A protein surface that mixes exposed aromatic rings with charged side chains poses two problems at once: a binder must cover the rings and leave no buried charge without a partner. The cold shock domain-containing protein from Bradyrhizobium offered such a site, with phenylalanines on its strands and lysines and arginines around them. The binder was an antibody Fv.

Target sequence: MLGTVVKWFDENRFGFAKPDTLPFDVFVHADSIIDQGRLHVGQRIAFDLAPTARMGLKPRAARVSIVGAASFDEPPSRSRQKN

Starting design: VH: QVQLPESGPRLVKPSETLSLTCSVSGESINILYVVWTWIRQHPGKGLEWIGNIDYSGRTEYSPSLKTRLTISIDTSKNQFYLRLNSATAADTAVYYCARLSDVYESSDDDDSDKVVWGQGTTVTVSS VL: DIVMTQSPLSLPVTPGEPASISCRSSQSLRDPDAPNFLDWYLQKPGQSPQLLIYLVFLRASGVPDRFSGSGSGTYFTLKISRVEAEDVGVYYCMQSNEAPRTFGQGTKVEIK

Here is the predicted structure of the unmutated complex.
């Protein structure tokens, strides 16, 4: 599932993302980021929805990765368009 | 705008059942990620959570009231209900219904409507 | 059950001065897999409670920035940087980490 970070509280290590396909934001904790990346408002992310055990909670993001981040098998591109 | 008026008898005799209705207006009660909640406030005292119910009829009850307590929902009437059996003077309170949910920023909602309380109704348990 | 203990229970204030209310939980509200559900409510005289702060420190819509929340674990604080006359009423902390949801005893804030 894809979404966009809409709030990030860096000191508290959590925030919220808006999934492309859902009408509500989901909770994202820094410990759920699998690539050790930092999140900021506007960041595109891929994630799974994780269910909650507590009644009445929205699902949270799990296994969060930054969209377009370099993988171990893919060298970073040096050609960035600046305009 | 979501509103949650409480209604029901204001005087209940000891040993009888305290019954209240919360009528939800401004949105459907049949929604995900909301708990429809009963809370009470004894005279001159603080707030006490009684229990809640979701759209599917799942409930959570205060352990101190659980043996006497039933919360139910009727999505076709957009209402949820409180029944407290074997009432005593200790059940005299202002009773609130409330809409509780996660309060997050959302593209589809303003956050101020996510947590809503009714105006409260006073129930007196007395001979 | 998680017991929430507020201090002070009565808080006379002078308008324009700061105020601080604390709330302690009988066990940690920290959960590494979920939000820390600690909220603050204000019940103004003759009114239903209204949400001020959720998730320890986030202000509800329309709540002035003179209200702030902080804390973690078992100790939480609500601060009002400059008290106004409209801020009088009873303040409650509430935990929703687990059922039963529990409130502190309330702190009555009044103009002295």
């Amino acid at each position: 599932m894809l979404g966009t970070v809409v709030k990030w509280f860096d000191e508290n290590r959590f925030g919220f993302a808006k999934p492309d396909t859902l009408p509500f934001d989901v909770f994202v904790h820094a410990d759920s980021i699998i690539d050790q990346g930092r999140l900021h408002v506007g960041q595109r992310i891929a994630f799974d929805l994780a269910p909650t055990a507590r009644m009445g909670l929205k699902p949270r993001a799990a296994r969060v990765s930054i969209v377009g981040a370099a993988s171990f098998d893919e060298p970073p591109s040096r050609s960035r368009q600046k305009n | 705008q979501v509103q949650l008026p409480e209604s029901g008898p204001r005087l209940v005799k000891p040993s009888e059942t305290l019954s209240l209705t919360c009528s939800v207006s401004g949105e459907s009660i049949n929604i995900l990620y909301v708990v429809w909640t009963w809370i009470r406030q004894h005279p001159g005292k603080g707030l006490e959570w009684i229990g809640n119910i979701d759209y599917s009829g799942r409930t959570e009850y205060s352990p101190s009231l659980k043996t006497r307590l039933t919360i139910s929902i009727d999505t076709s009437k957009n209402q949820f209900y409180l029944r407290l059996n074997s009432a005593t003077a200790a059940d005299t309170a202002v009773y609130y219904c409330a809409r509780l949910s996660d309060v997050y920023e959302s593209s589809d909602d303003d956050d101020s409507d996510k947590v809503v309380w009714g105006q409260g109704t006073t129930v007196t348990v007395s001979s | 059950d998680i017991v929430m203990t507020q201090s002070p229970l009565s808080l006379p204030v002078t308008p324009g001065e700061p105020a601080s209310i604390s709330c302690r939980s009988s066990q940690s509200l920290r959960d590494p897999d979920a939000p820390n559900f600690l909220d603050w409510y204000l019940q103004k005289p003759g009114q239903s409670p209204q949400l001020l702060i959720y998730l320890v420190f986030l202000r509800a819509s329309g709540v002035p920035d003179r209200f702030s929340g902080s804390g973690s674990g078992t100790y939480f604080t609500l601060k009002i940087s400059r008290v106004e006359a409209e801020d009088v009423g009873v303040y409650y902390c509430m935990q929703s980490n687990e059922a039963p949801r529990t409130f502190g005893q309330g702190t009555k804030v009044e103009i002295k």

All structures and outcomes here were model predictions, and experiments might show otherwise. Residues are numbered sequentially along each chain, not by an antibody convention.

At the start, the heavy chain lay mainly against the target loop from Met55 to Pro59 and also reached target Phe16 and Phe24. The light chain met target Phe9, Phe14, Phe16 and Phe27, along with Arg54 and Arg60. Each trial was built on the best design so far, the incumbent, and compared with it.

## Trial 1: Heavy-chain 104

Changing heavy-chain tyrosine 104 to proline, in CDR-H3, seemed to do nothing to predicted binding. The tyrosine had rested on target Phe16, whereas proline made no lasting contact. Heavy-chain Val103 moved onto Phe16, perhaps compensating. The starting design remained the incumbent.

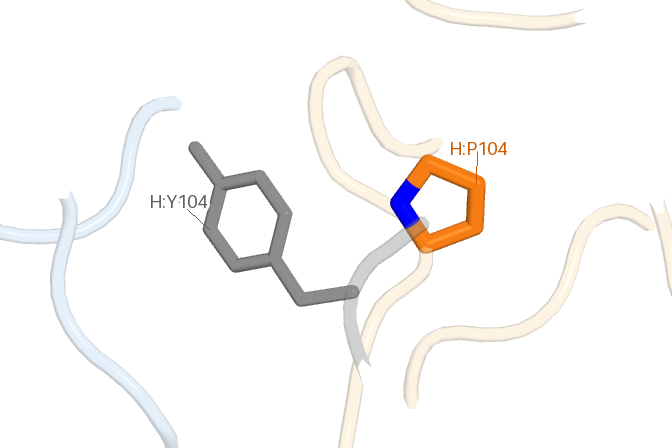
Heavy-chain tyrosine 104 to proline, with the old side chain in gray, the new in orange and no target residue (blue in the close-ups) near enough to draw. Throughout, dashed lines are the polar contacts of just the one model drawn; the text counts only contacts that most of the models share.

## Trial 2: Light-chain 34

With light-chain alanine 34 to glutamate, modelled engagement with the target intensified. Alanine, in CDR-L1, had only grazed target Phe27. Glutamate formed a salt bridge with target Arg60, which gave up a hydrogen bond to the backbone of light-chain Asp33. A charged partner probably suited the arginine better. This variant became the incumbent.

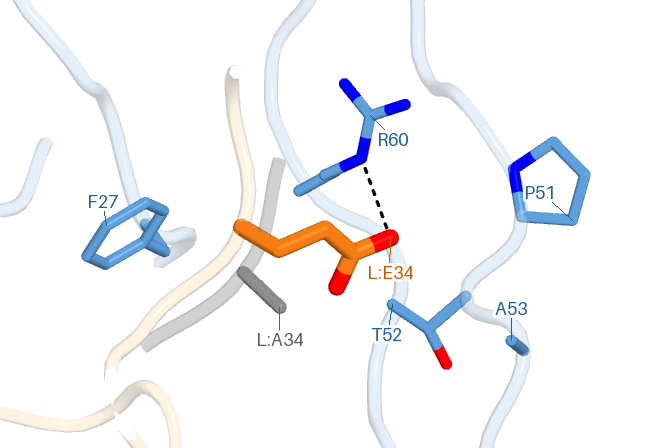
Light-chain alanine 34 to glutamate, near target Phe27 and Arg60.

## Trial 3: Heavy-chain 58 and 104, light-chain 35

Heavy-chain arginine 58 to glutamate, heavy-chain tyrosine 104 to phenylalanine and light-chain proline 35 to alanine together gave a predicted regression from the incumbent. All three kept contacts, with target Met55, Phe16 and Phe27 respectively. However, position 104 lost target Lys58, which the incumbent's tyrosine touched, and light-chain Arg30 approached target Arg13, a potentially repulsive pairing. No single swap could be blamed.

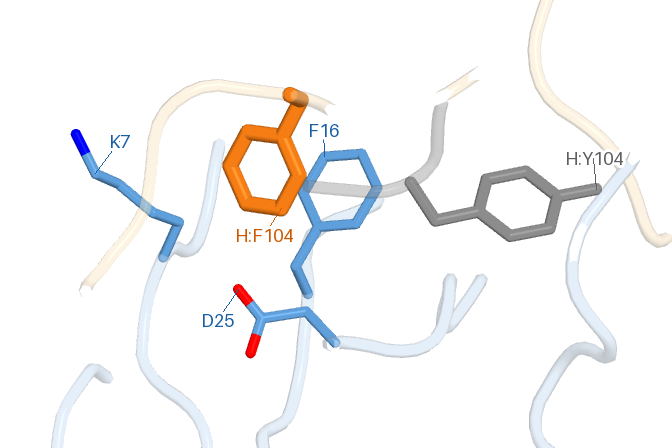
Heavy-chain tyrosine 104 to phenylalanine, near target Lys7, Phe16 and Asp25.

## Trial 4: Heavy-chain 34, 104 and 106

Predicted affinity decreased with heavy-chain valine 34 to tyrosine, tyrosine 104 to leucine and serine 106 to glutamate. Tyr34 found no steady partner, and Leu104 kept target Phe16 but lost Lys58. Glu106 reached target Lys7 and hydrogen-bonded through its backbone to target Asp25. That gain may have been outweighed as heavy-chain Tyr33 slipped off target Leu57.

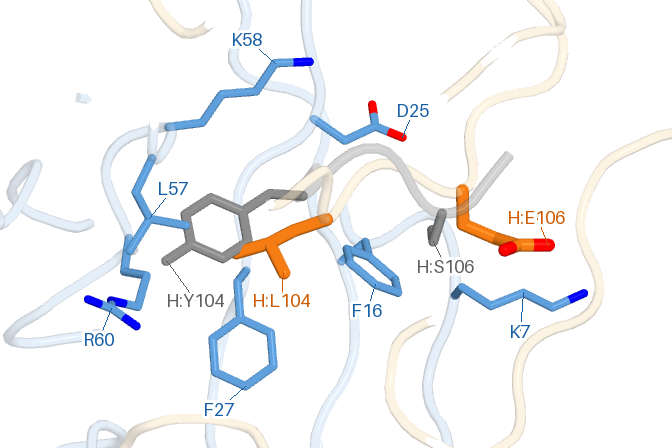
Heavy-chain tyrosine 104 to leucine and serine 106 to glutamate, near target Lys7, Phe16 and Asp25.

## Trial 5: Heavy-chain 106

Swapping heavy-chain serine 106 to methionine left an about equally good binder in the model. Serine had brushed target Val6, Lys7 and Asp25. Methionine bonded to Asp25 through its backbone, making no evident use of its longer side chain, while light-chain Leu58 left target Phe16. The swap was not kept.

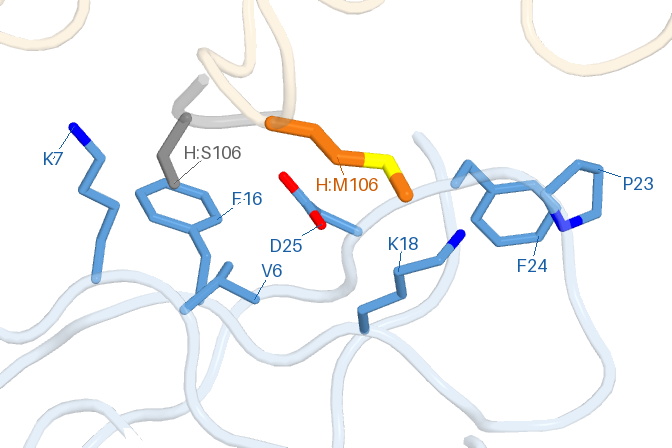
Heavy-chain serine 106 to methionine, near target Val6, Lys7 and Asp25.

## Trial 6: Heavy-chain 102

The heavy-chain aspartate 102 to tyrosine change appeared to make little difference to computed binding. The ring kept aspartate's contact with target Leu57 and added Gly56. Neither the charge nor the extra bulk seemed decisive here, and the incumbent stood.

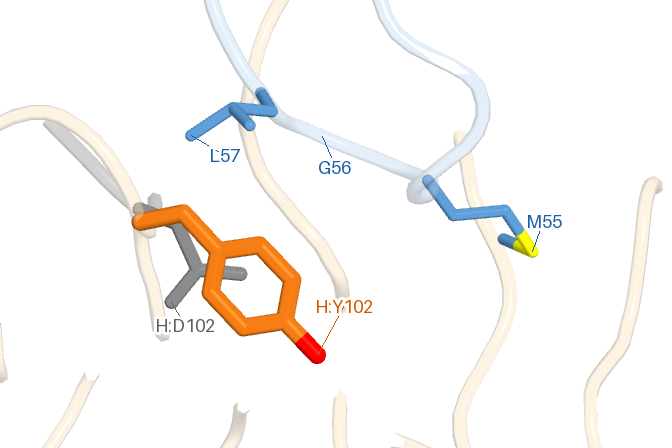
Heavy-chain aspartate 102 to tyrosine, beside target Met55, Gly56 and Leu57.

## Trial 7: Heavy-chain 104 and 106, light-chain 57

With heavy-chain tyrosine 104 to serine, heavy-chain serine 106 to valine and light-chain phenylalanine 57 to asparagine, predicted engagement faded. Ser104 hydrogen-bonded to target Lys58 and the Asp25 backbone, and both new heavy-chain residues touched target Phe16. In CDR-L2, a ring that had covered target Phe9, Asn12 and Phe14 gave way to hydrogen bonding with Asn12 alone. Lost aromatic packing was a plausible cost, though it was not isolated.

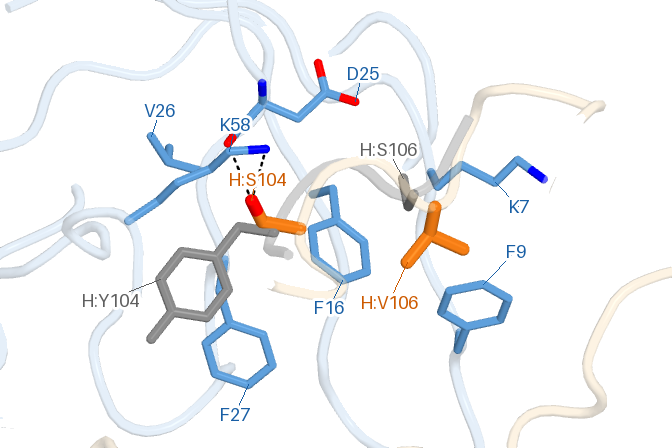
Heavy-chain tyrosine 104 to serine and serine 106 to valine, near target Phe16, Asp25 and Lys58.

## Trial 8: Heavy-chain 114, light-chain 33 and 96

Heavy-chain lysine 114 to arginine, light-chain aspartate 33 to asparagine and light-chain serine 96 to leucine produced no clear predicted change from the incumbent, which stayed. Position 114 no longer crowded the like-charged target Lys58, and Asn33 preserved a hydrogen bond to target Ser32. Light-chain Asn97 took over from position 96 in bonding to target Arg54, but the salt bridge from light-chain Glu34 disappeared. Gains and losses may have cancelled.

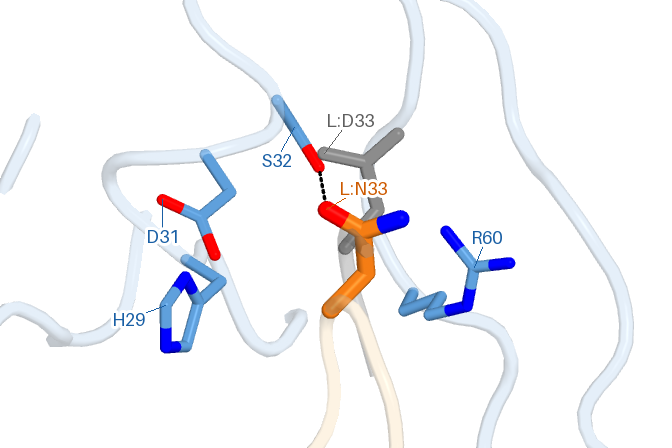
Light-chain aspartate 33 to asparagine, near target His29, Ser32 and Arg60.

## Trial 9: Heavy-chain 33 and 54, light-chain 37

Computed affinity fell steeply with heavy-chain tyrosine 33 to asparagine, heavy-chain aspartate 54 to serine and light-chain phenylalanine 37 to leucine. Tyr33, in CDR-H1, had spanned target Phe24, Leu57, Lys58 and Pro59; asparagine merely hydrogen-bonded to Lys58. Ser54 lost target Met55, and Leu37 lost target Leu57. The binder shifted and shed further contacts with Met55, probably because several supports on one target loop had gone together.

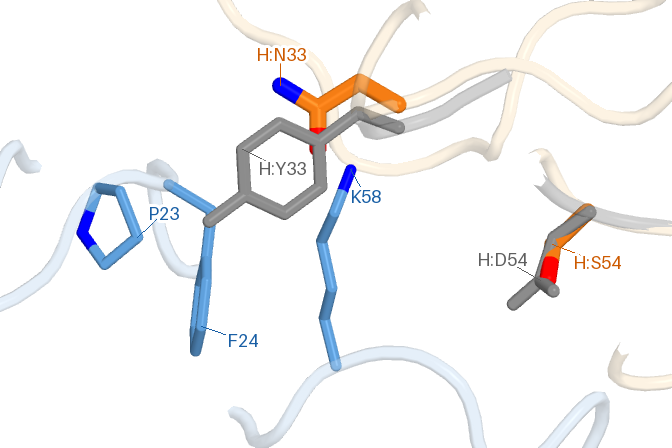
Heavy-chain tyrosine 33 to asparagine and aspartate 54 to serine, with target Pro23, Phe24 and Lys58.

## Trial 10: Light-chain 35

Swapping light-chain proline 35 to serine left a weaker predicted binder. Serine still touched target Phe27, although light-chain Phe57 lost target Phe9. The contacts explained little, but proline's rigid, nonpolar ring may have steadied CDR-L1 against the aromatic surface.

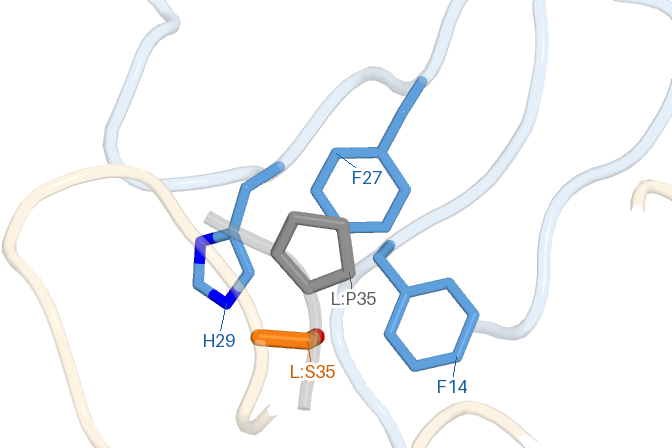
Light-chain proline 35 to serine, near target Phe14, Phe27 and His29.

## Trial 11: Heavy-chain 33

The heavy-chain tyrosine 33 to methionine change seemed to hurt modelled binding. Methionine held target Phe24 but released Leu57, Lys58 and Pro59. A flexible, nonpolar chain apparently could not replace the broad face of a ring.

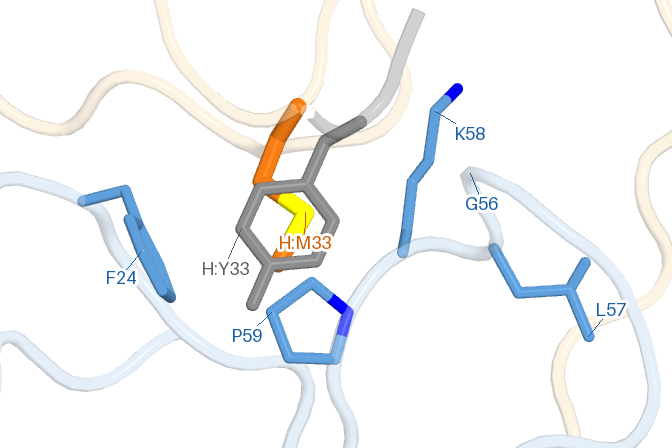
Heavy-chain tyrosine 33 to methionine, near target Phe24, Leu57, Lys58 and Pro59.

## Trial 12: Heavy-chain 33, light-chain 57 and 58

With heavy-chain tyrosine 33 to arginine, light-chain phenylalanine 57 to tyrosine and light-chain leucine 58 to proline, engagement was predicted to fade. Arg33 retained only target Lys58, itself positively charged. Tyr57 gained a hydrogen bond to target Asn12 but lost Phe9, while Pro58 traded target Phe16 for Phe14. The loss of packing at position 33 echoed the previous trial, though any of the swaps could have contributed.

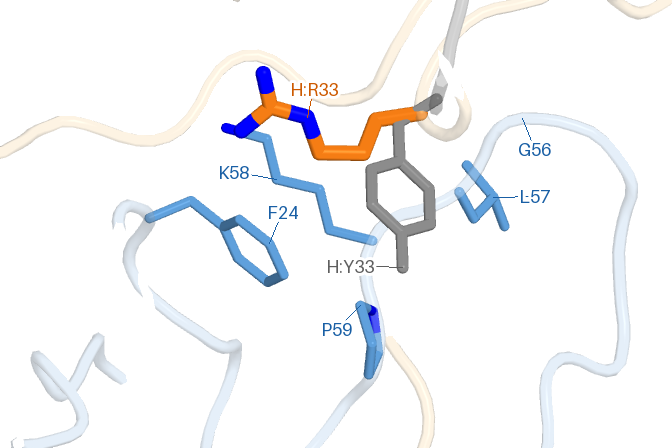
Heavy-chain tyrosine 33 to arginine, near target Phe24, Leu57, Lys58 and Pro59.

## Trial 13: Heavy-chain 33

Heavy-chain tyrosine 33 to phenylalanine came out level with the incumbent in predicted binding. Phenylalanine preserved the packing against target Phe24, Leu57, Lys58 and Pro59, suggesting that the ring mattered and the hydroxyl was dispensable. Tyrosine was retained.

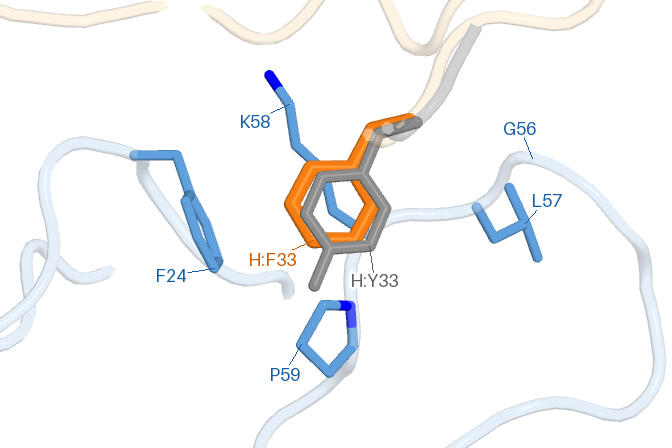
Heavy-chain tyrosine 33 to phenylalanine, near target Phe24, Leu57, Lys58 and Pro59.

## Trial 14: Heavy-chain 58 and 104, light-chain 34

Expected affinity decreased with heavy-chain arginine 58 to phenylalanine, heavy-chain tyrosine 104 to phenylalanine and light-chain glutamate 34 to aspartate. Phe104 added contacts with target Asp25 and Phe27, and Asp34 kept the salt bridge to target Arg60. In CDR-H2, however, both Phe58 and Asp54 lost touch with target Met55. Uncovering that methionine may have outweighed the gains.

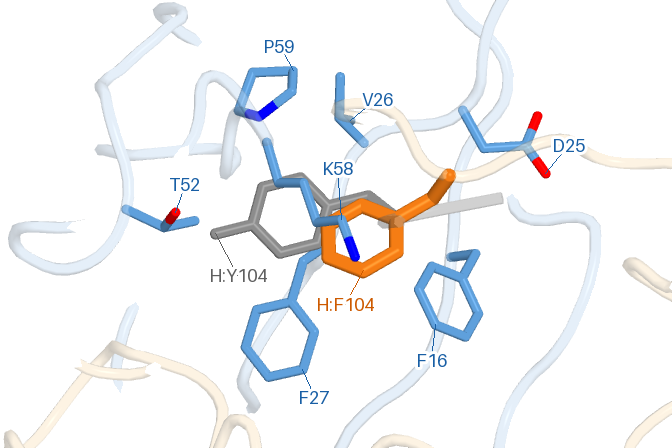
Heavy-chain tyrosine 104 to phenylalanine, near target Phe16, Asp25, Phe27 and Lys58.

## Trial 15: Heavy-chain 104

Swapping heavy-chain tyrosine 104 to serine left a binder predicted to be about as good, and the incumbent stayed. Serine replaced packing on target Phe16 and Lys58 with a hydrogen bond to Lys58. Like proline earlier, it suggested that this position needed no ring.

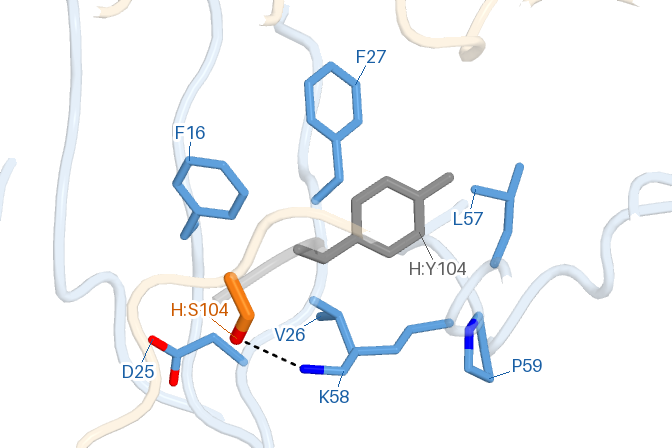
Heavy-chain tyrosine 104 to serine, near target Phe16, Asp25 and Lys58.

## Trial 16: Heavy-chain 33

The heavy-chain tyrosine 33 to leucine change appeared to hurt computed binding. Leucine reached target Phe24 and Pro59 but missed Leu57 and Lys58. As with methionine, hydrophobicity without a flat ring seemed insufficient.

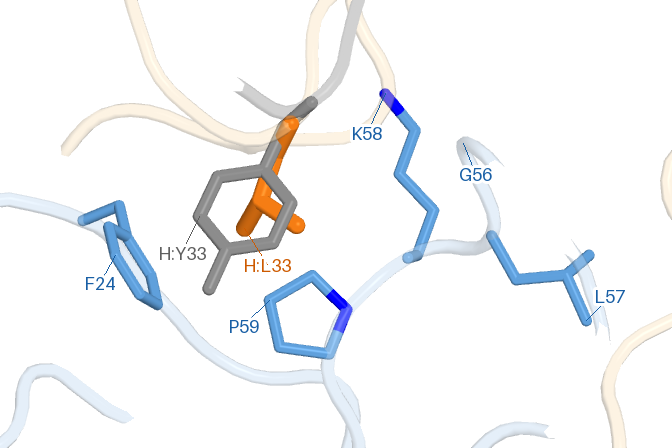
Heavy-chain tyrosine 33 to leucine, near target Phe24, Leu57, Lys58 and Pro59.

## Trial 17: Heavy-chain 103 and 106, light-chain 33

With heavy-chain valine 103 to glutamate, heavy-chain serine 106 to valine and light-chain aspartate 33 to glycine, predicted engagement intensified. Val103 had lacked a steady partner in the incumbent; glutamate lay against target Phe16 and Leu57 and formed a salt bridge with Arg60. Val106 met target Lys7, and heavy-chain Ser107 hydrogen-bonded to target Asp25. Gly33 gave up the bond to target Ser32, and heavy-chain Tyr104 left the interface. The added charge pairing was a plausible cause, but the swaps were not separated. All three were kept.

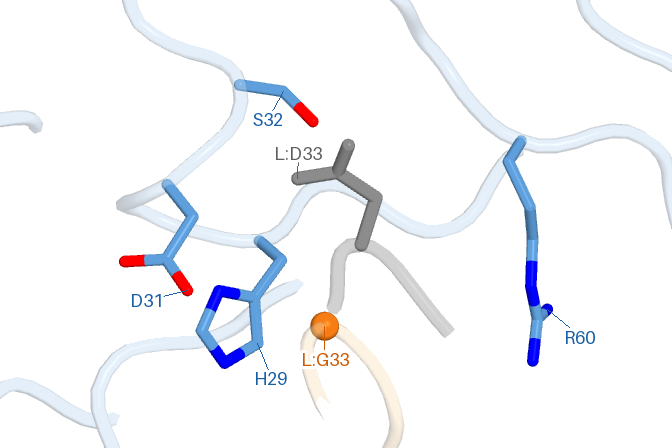
Light-chain aspartate 33 to glycine, near target His29, Asp31, Ser32 and Arg60.

## What the target favored

That last variant was the best overall, carrying light-chain Gly33 and Glu34 and heavy-chain Glu103 and Val106. It was predicted to bind far better than the starting design, with moderate confidence in the modelled interface.

Final design: VH: QVQLPESGPRLVKPSETLSLTCSVSGESINILYVVWTWIRQHPGKGLEWIGNIDYSGRTEYSPSLKTRLTISIDTSKNQFYLRLNSATAADTAVYYCARLSDEYEVSDDDDSDKVVWGQGTTVTVSS VL: DIVMTQSPLSLPVTPGEPASISCRSSQSLRDPGEPNFLDWYLQKPGQSPQLLIYLVFLRASGVPDRFSGSGSGTYFTLKISRVEAEDVGVYYCMQSNEAPRTFGQGTKVEIK

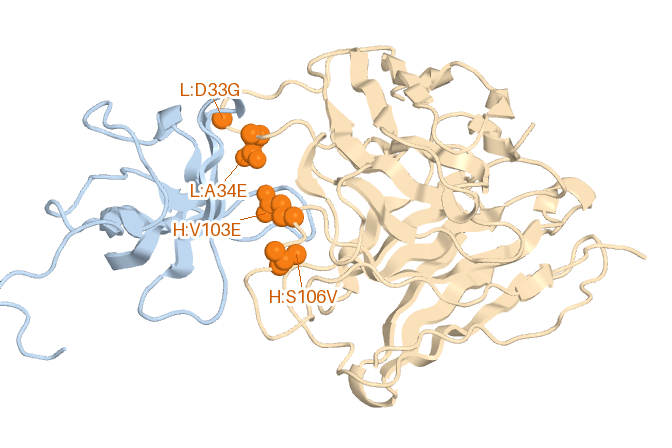
The final complex, with the target in pale blue, the binder in pale orange and side chains that differ from the start as orange spheres.

The predictions favored acidic partners for the target's basic residues. Light-chain Glu34 and heavy-chain Glu103 paired with target Arg60, while heavy-chain Glu105 and Asp113 paired with target Lys58. Only Glu34 was shown to improve the prediction on its own.

They also favored an aromatic ring, tyrosine or phenylalanine, at heavy-chain 33, across target Phe24 and Leu57 to Pro59, and proline at light-chain 35, against target Phe14 and Phe27. Evidence from combined swaps suggested keeping light-chain Phe57 on target Phe9 and Phe14, light-chain Phe37 on target Leu57, and heavy-chain Asp54 and Arg58 around target Met55. Heavy-chain 102, 104 and 106 tolerated quite different side chains.

The changes to avoid, by these predictions, were replacing the ring at heavy-chain 33 with an aliphatic or polar side chain, putting serine at light-chain 35, and removing several contacts from the target's Met55 to Pro59 loop at once.